Fitting a helical minibinder to the thioesterase YigI

A site that mixes exposed hydrocarbon with positive charge poses a double problem: a binder must cover the nonpolar side chains while leaving charged groups with water or a polar partner. Such a site occurs on the medium/long-chain acyl-CoA thioesterase YigI from Burkholderiales, the target here for a 94-residue minibinder.

Target sequence: MTLEHNESLSVKNPYLEWMGMTLKEWSPGYAEMHLPVSKRLGNRTGRVHGGVICTLLDSVSGYSGLYAPPGSPELHSLTLSLTTNFLDSRDGKVLVGKGYVERKGRSVFFTRAEVWVDDDLLVATAVGTFKYIRQR

Starting binder: SEEEYRRKIEEIRRKLEKIKREAERNGFQNLVLLIEDIYEAAEEKDAEELKLLAQALYEMAKANPGNPLYARLALQILRLAEEAARAAEELNAS

Predicted complex (target, then binder):
């Protein structure tokens, strides 16, 4: 059974859980996460903090390369680089992050990611470089 | 030839060991990890992995404009990874 989110991975990331981030789709080379906008994610002006958008970009980028079928060992990575463009901002109800693997080797993978407000306005993009790591 | 490849990789390895120790002294642990990945890919004669490692190092150097030593070391490692990739390609083509 391949689910939209892997509960064993979700349980192990309290920072993402605290923010309210959920994994909606997860397949080889792709991850999609949703993050409901809440007061704790805003700056003083009520707009979503840029750091929140960066976290979503990093998370979907990393997850896009970390898909493991049920029964397989979990994969883990380090972020080596994440380069972000902030394109626009707008109030909304949900941030939608989409991460894509562009190239993948045995040790490293390369990604692009997008964050959308309410799945209709692109507000940020990133390109990322990640290294697989072993967990003992 | 295999013998030419081994000699080339030994030369590259000596240069990478010097860079690795400098990276360790400065706490640049991700550079150290990527050097170890280069060793593994070179041992396996994996030209495509070596090219991807060079690409990763390029992105790390580009992303770090505020630390010229880090960027310089990353680019030195990148050039050696590219050199290893060319050697592996030449071996695999023969």
């Amino acid at each position: 059974m391949t689910l939209e989110h892997n509960e064993s991975l979700s349980v192990k990331n309290p920072y993402l859980e605290w923010m309210g981030m959920t994994l909606k789709e997860w397949s080889p080379g792709y991850a999609e996460m949703h993050l409901p906008v809440s007061k704790r994610l805003g700056n003083r002006t009520g707009r979503v903090h840029g750091g929140v958008i960066c976290t979503l970009l990093d998370s979907v980028s990393g997850y896009s390369g970390l898909y493991a079928p049920p029964g397989s060992p979990e994969l883990h990575s380090l972020t080596l680089s994440l380069t972000t463009n902030f394109l626009d901002s707008r109030d909304g109800k949900v941030l939608v992050g989409k991460g894509y693997v562009e190239r993948k080797g045995r040790s490293v993978f390369f990604t692009r990611a997008e964050v959308w407000v309410d799945d209709d306005l692109l507000v940020a993009t990133a390109v990322g470089t990640f290294k697989y790591i072993r967990q003992r | 030839s295999e013998e030419e490849y081994r000699r080339k990789i030994e030369e590259i390895r000596r240069k990478l060991e010097k860079i690795k120790r400098e990276a360790e002294r400065n706490g640049f642990q991700n550079l150290v990890l990527l050097i170890e990945d280069i060793y593994e890919a070179a041992e396996e004669k994996d030209a495509e992995e070596l090219k991807l490692l060079a690409q990763a190092l390029y992105e790390m150097a580009k992303a770090n404009p505020g630390n010229p030593l880090y960027a310089r070391l990353a680019l030195q490692i990148l050039r050696l990874a590219e050199e290893a990739a060319r050697a592996a390609e030449e071996l695999n083509a023969s």

The target's strands present nonpolar L78, L80, V108 and F110, polar S81 and T129, and basic R103, K104 and K131, beside a loop of G105, R106 and S107. The binder faces them with helices 2 and 3. All structures and binding effects described here are computed predictions, not experimental findings. Each variant is made from the baseline, the best design so far, and compared with it.

1. With M60F and A63Y, the complex is likely looser than with the baseline. On helix 3, F60 rests against target L80 as methionine does, and Y63 reaches target T83. The rings may be too bulky here, although the contacts show no clear cause.

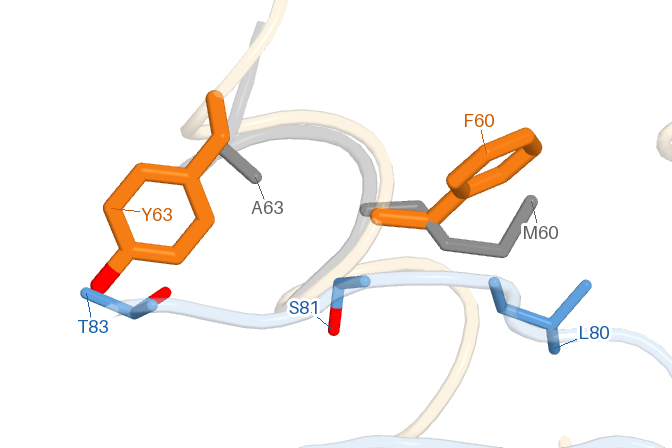
M60F and A63Y near target L80, S81 and T83, with old side chains gray, new ones orange and target residues blue. Dashes in these pictures mark polar contacts in a single prediction; the discussion ignores those that don't recur across predictions.

2. The predicted binding call for L52W and A56E is a large loss. In the baseline, both helix 3 positions lie against target F110, and L52 also meets R103. The variant has no reliable placement, plausibly because a bulky indole crowds this patch or a carboxylate is buried on it.

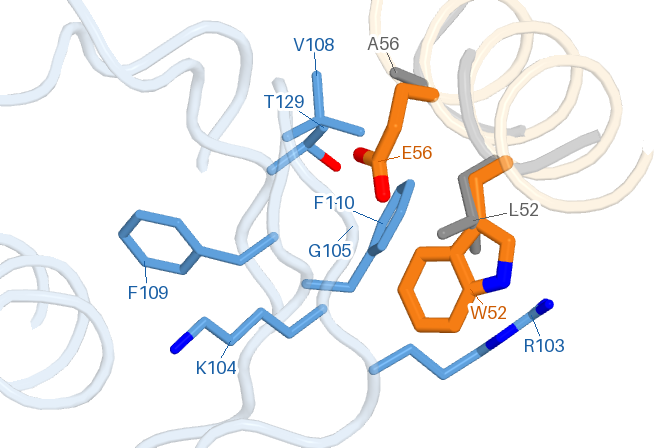
L52W and A56E, laid onto the baseline pose, near target R103, V108 and F110.

3. Together, L34V, L52K and E59I are predicted to make the binder bind far worse. No dependable pose emerges. Shortening L34 on helix 2 could uncover target L80, while K52 would bring positive charge beside target R103. The replaced E59 only grazes target S81 and T129.

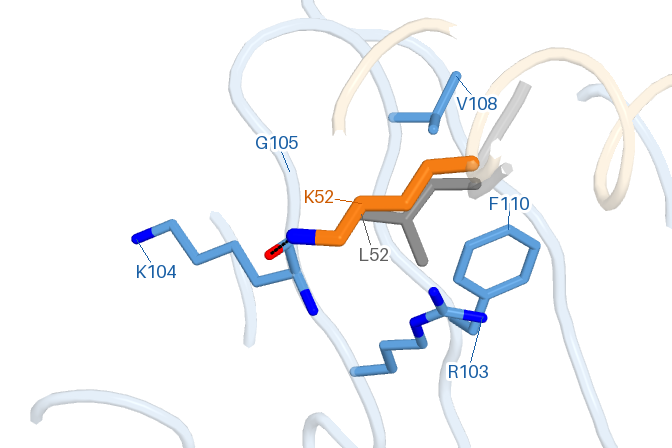
L52K near target R103, K104 and F110.

4. The complex bearing L33D and E49N is likely looser. On helix 2, D33 still meets target K131 but forms no salt bridge. On helix 3, N49 keeps the hydrogen bonds to target S107, yet loses the bond to the R106 backbone and the contact with G105. Either the lost hydrocarbon at 33 or the lost charge at 49 could be responsible.

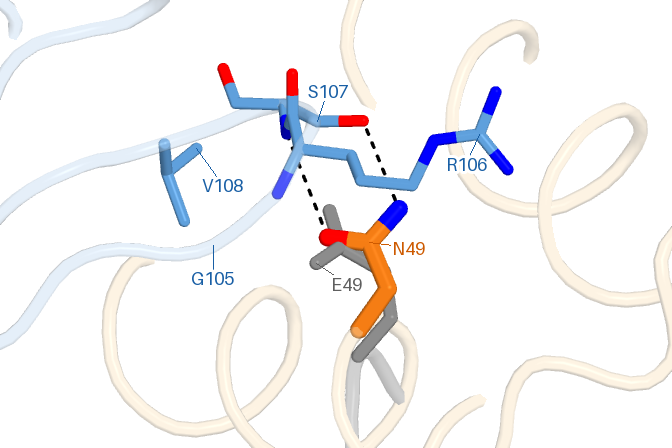
E49N beside target G105, R106 and S107.

5. For E49L, L52K and E59Q, the computed call is a large loss of binding. The binder cannot be placed with confidence. Leucine cannot reproduce the side-chain hydrogen bonds of E49 with the target loop, and K52 would again face target R103, so there are at least two plausible causes.

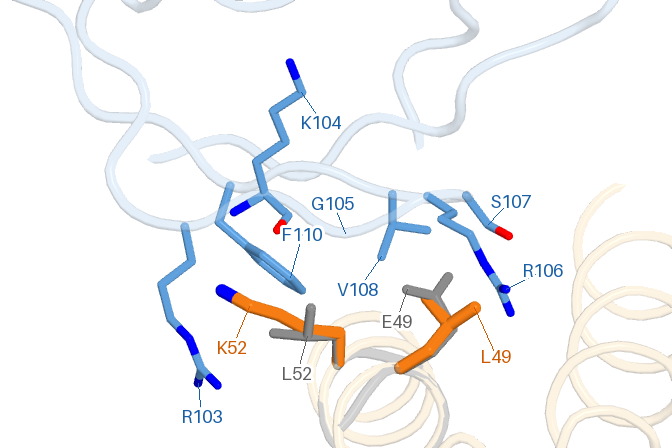
E49L and L52K, overlaid on the baseline pose, near target R103, R106, S107 and F110.

6. E48D, E59H and A63N, all on helix 3, are expected to weaken binding. D48 gives up a marginal contact with target R103, while H59 settles against target F110 and N63 hydrogen-bonds to target S81 and T83. These added contacts do not explain the loss, though removing an acid near a basic site may contribute.

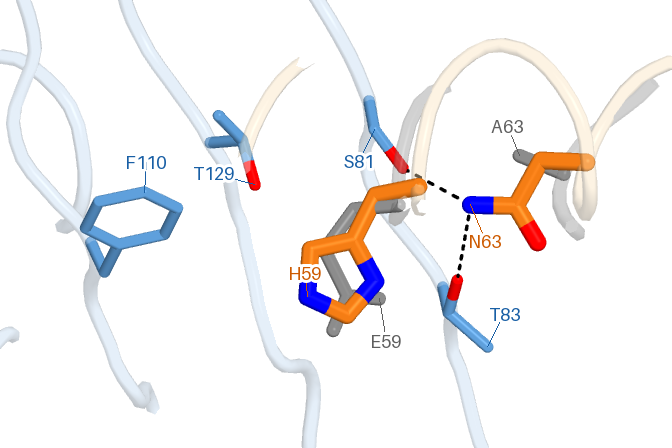
E59H and A63N near target S81, T83, F110 and T129.

7. With D37Q, D46E and M60V, the complex is likely looser. On helix 2, Q37 still touches target S107 and K131 but forfeits the salt bridge to K131. The binder's loop residue 46 keeps its bridge to target R106, and V60 stays on target L80. The missing charge pair or the smaller valine may outweigh a new bridge from binder E40 to R106.

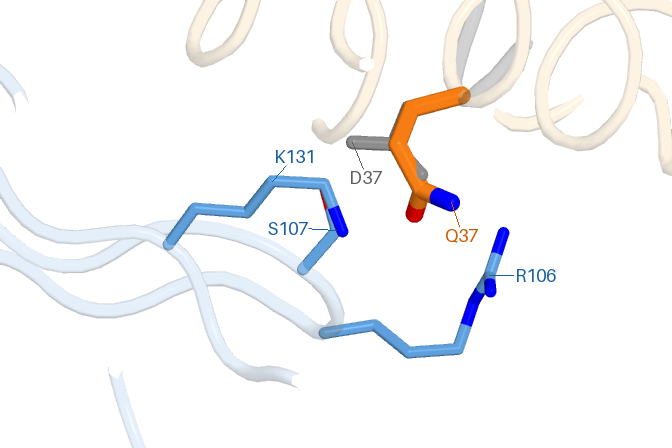
D37Q beside target R106, S107 and K131.

8. The modelled binding call for N30F and L52N is a loss. On helix 2, F30 adds target L78 to the existing L80 contact. N52 hydrogen-bonds to target R103 but leaves F110, and binder Q55 loses its own bond to R103. Reduced nonpolar cover at 52 is a reasonable suspect.

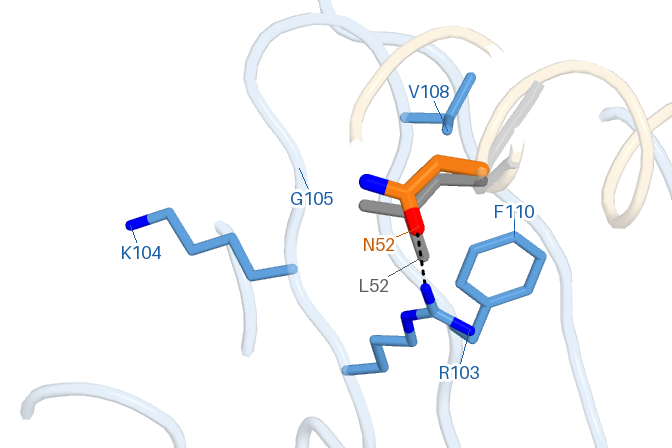
L52N near target R103, G105 and F110.

9. N30Y, Q55L and A63Q are predicted to leave binding about the same, and are not kept. Y30 spans target L78 and L80, and Q63 hydrogen-bonds to target T83. L55 stays against target F110 but cannot hydrogen-bond to R103. These changes may cancel, or each may matter little.

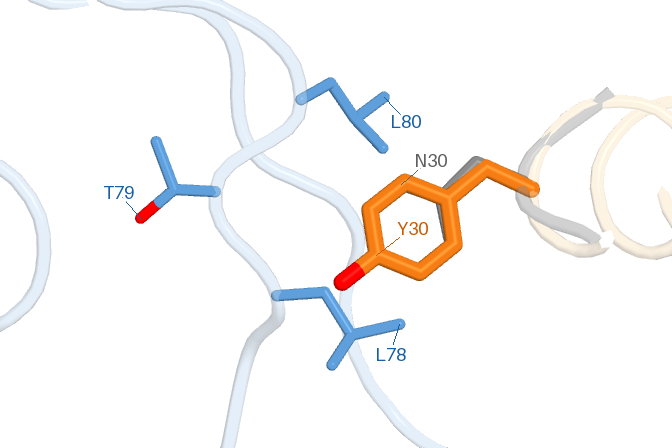
N30Y beside target L78, T79 and L80.

10. The complex carrying E44Q and E59H is likely looser. Position 44 on helix 2 only brushes target R106 before and after, while H59 again leans on target F110. Each edit removes a negative charge, which may lessen attraction to this basic surface.

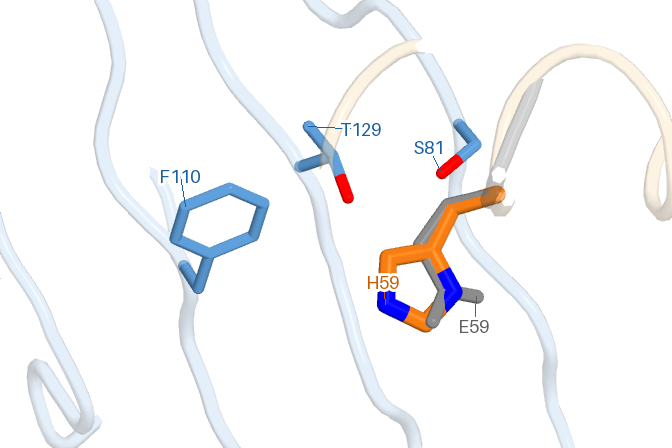
E59H near target S81, F110 and T129.

11. The predicted binding call for E40S, E49D and A63S is a gain, and this variant becomes the baseline. On helix 2, E40 has no persistent contact, whereas S40 hydrogen-bonds to target R106. The shorter D49 leaves target G105 but retains its charge and its hydrogen bonds to R106 and S107. S63 remains at the fringe of target S81. A closer polar fit around the loop may explain the gain, though no edit is isolated.

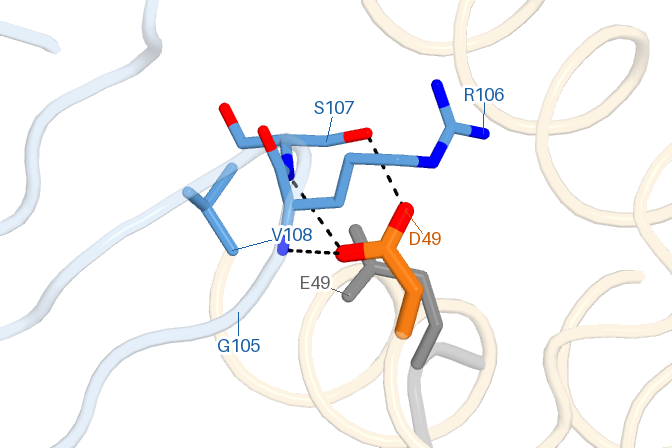
E49D beside target G105, R106 and S107.

12. L34W and L53T are expected to make binding far worse. In the baseline, L34 covers target L80 and L53 on helix 3 adjoins target S107. The variant finds no trustworthy pose. Tryptophan may be too large for its space, and threonine offers less hydrocarbon and suits a helix less well than leucine.

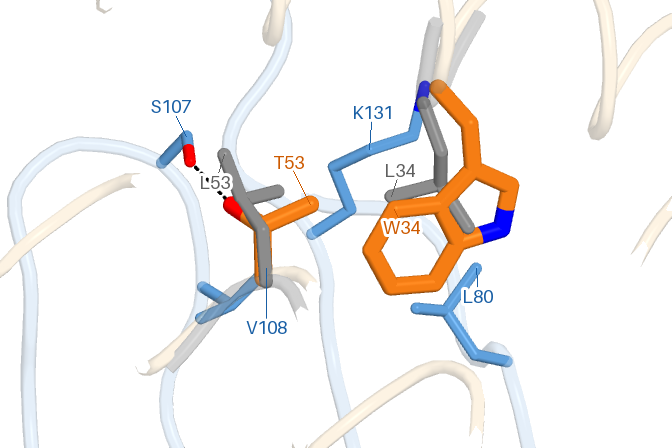
L34W and L53T near target L80, S107, V108 and K131.

13. With L53I and S63A, the complex is likely about as tight as with the baseline, which stands. Isoleucine preserves the contact with target S107, and alanine gives up only a faint touch on target S81. Both conservative exchanges appear tolerated.

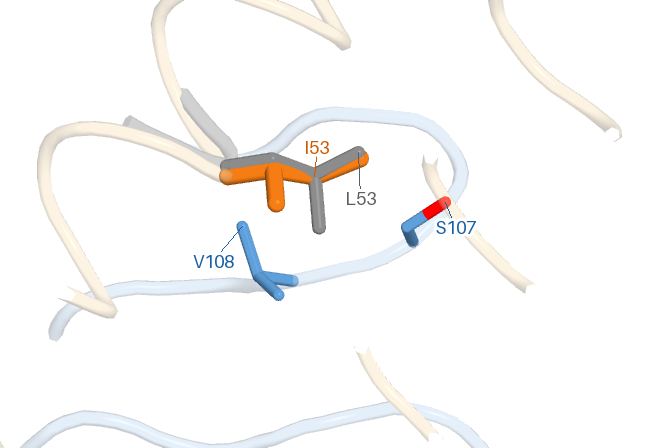
L53I beside target S107 and V108.

14. For L53Y, A56R and E59Q, the computed call is a large loss of binding. The small A56 of the baseline nestles against target V108 and F110, with L53 beside target S107. The variant's placement is uncertain, but arginine or tyrosine could hold helix 3 away from this surface.

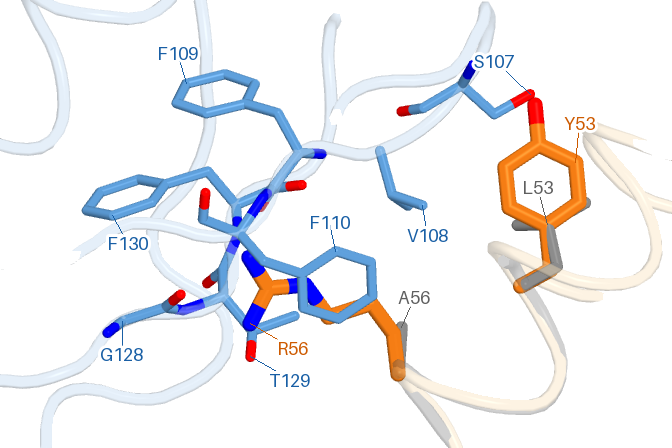
A56R and L53Y, superimposed on the baseline pose, near target S107, V108, F110 and T129.

15. N30D and L52I are predicted to make the binder bind far better, and both enter the baseline. I52 adds target G105 to its contacts with R103 and F110, while D30 eases off target L80, only skimming it and L78. Binder D37 takes over hydrogen bonding to target S107 from D49, and binder L53 and S63 settle against V108 and S81, respectively. Altered seating or the extra negative charge could underlie the gain.

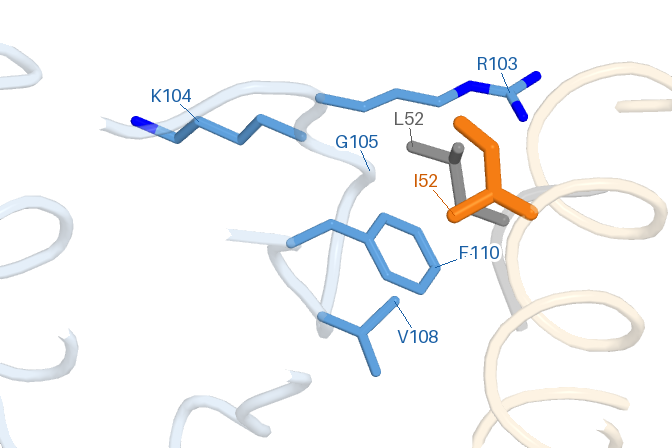
L52I near target R103, G105 and F110.

16. The complex bearing L33Q, E59H and M60W is likely far looser, and no convincing pose is found. In the baseline, L33 lies along target K131 and M60 against target L80. A more polar residue at 33, a lost acid at 59 and a rigid ring at 60 could each contribute.

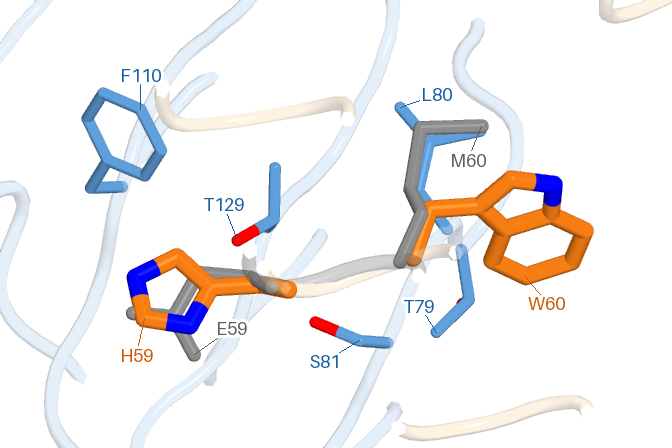
M60W and E59H near target L80, S81, F110 and T129.

17. The predicted binding call for E22K, I52L and P65A is essentially no change, so the baseline stays. Positions 22 on helix 1 and 65 in a loop make no lasting target contact. L52 meets target R103, K104 and F110, and hydrogen bonding to target S107 returns from binder D37 to D49. Since restoring leucine seems to cost little, N30D may account for much of the gain in variant 15, although the accompanying edits cloud that inference.

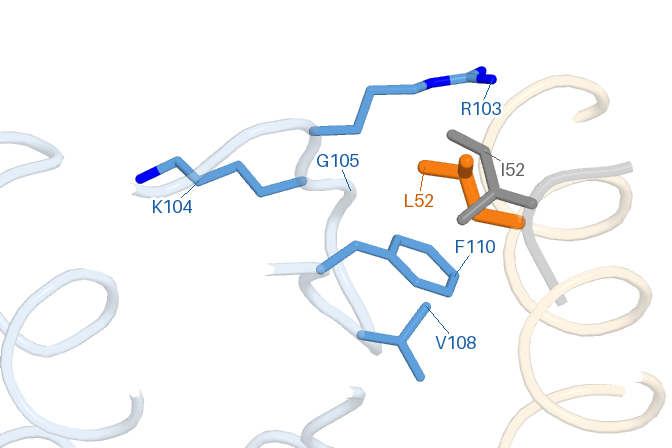
I52L near target R103, K104, G105 and F110.

The best design is variant 15, which carries N30D, E40S, E49D, L52I and A63S and is predicted to bind far better than the start, with a confidently modelled interface.

Final binder: SEEEYRRKIEEIRRKLEKIKREAERNGFQDLVLLIEDIYSAAEEKDAEDLKILAQALYEMAKSNPGNPLYARLALQILRLAEEAARAAEELNAS

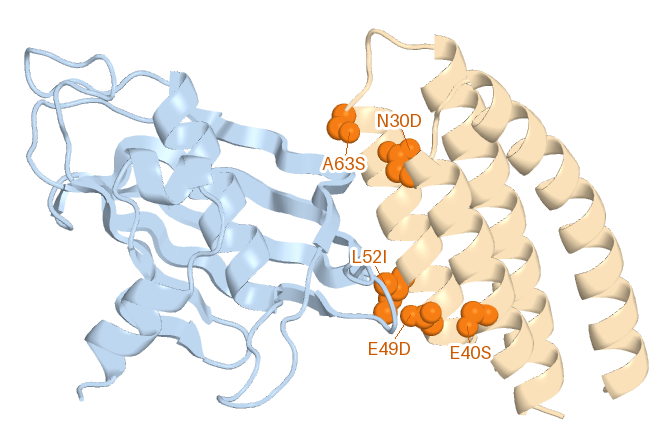
The final complex, with the target pale blue, the binder pale orange and side chains that differ from the start as orange spheres.

For this target, the predictions favor a binder with a compact aliphatic center: L34 and M60 over target L80, leucine or isoleucine at 52 and 53, and a small A56 against target V108 and F110. At its edges, L33 lies along target K131 and Q55 hydrogen-bonds to target R103.

They also favor an acidic rim, with D37 paired to target K131, D46 to R106 and E48 to R103, and D49 bonded to the target's loop backbone. Aspartate at 30 and serine at 40 belong to favored combinations, though neither is a firm contact in the final model. The changes to avoid, all judged in combination with other edits, are large rings at 34, 52, 53 or 60, polar or charged residues in the center or at 33, and removal of the acids at 37, 49 or 59.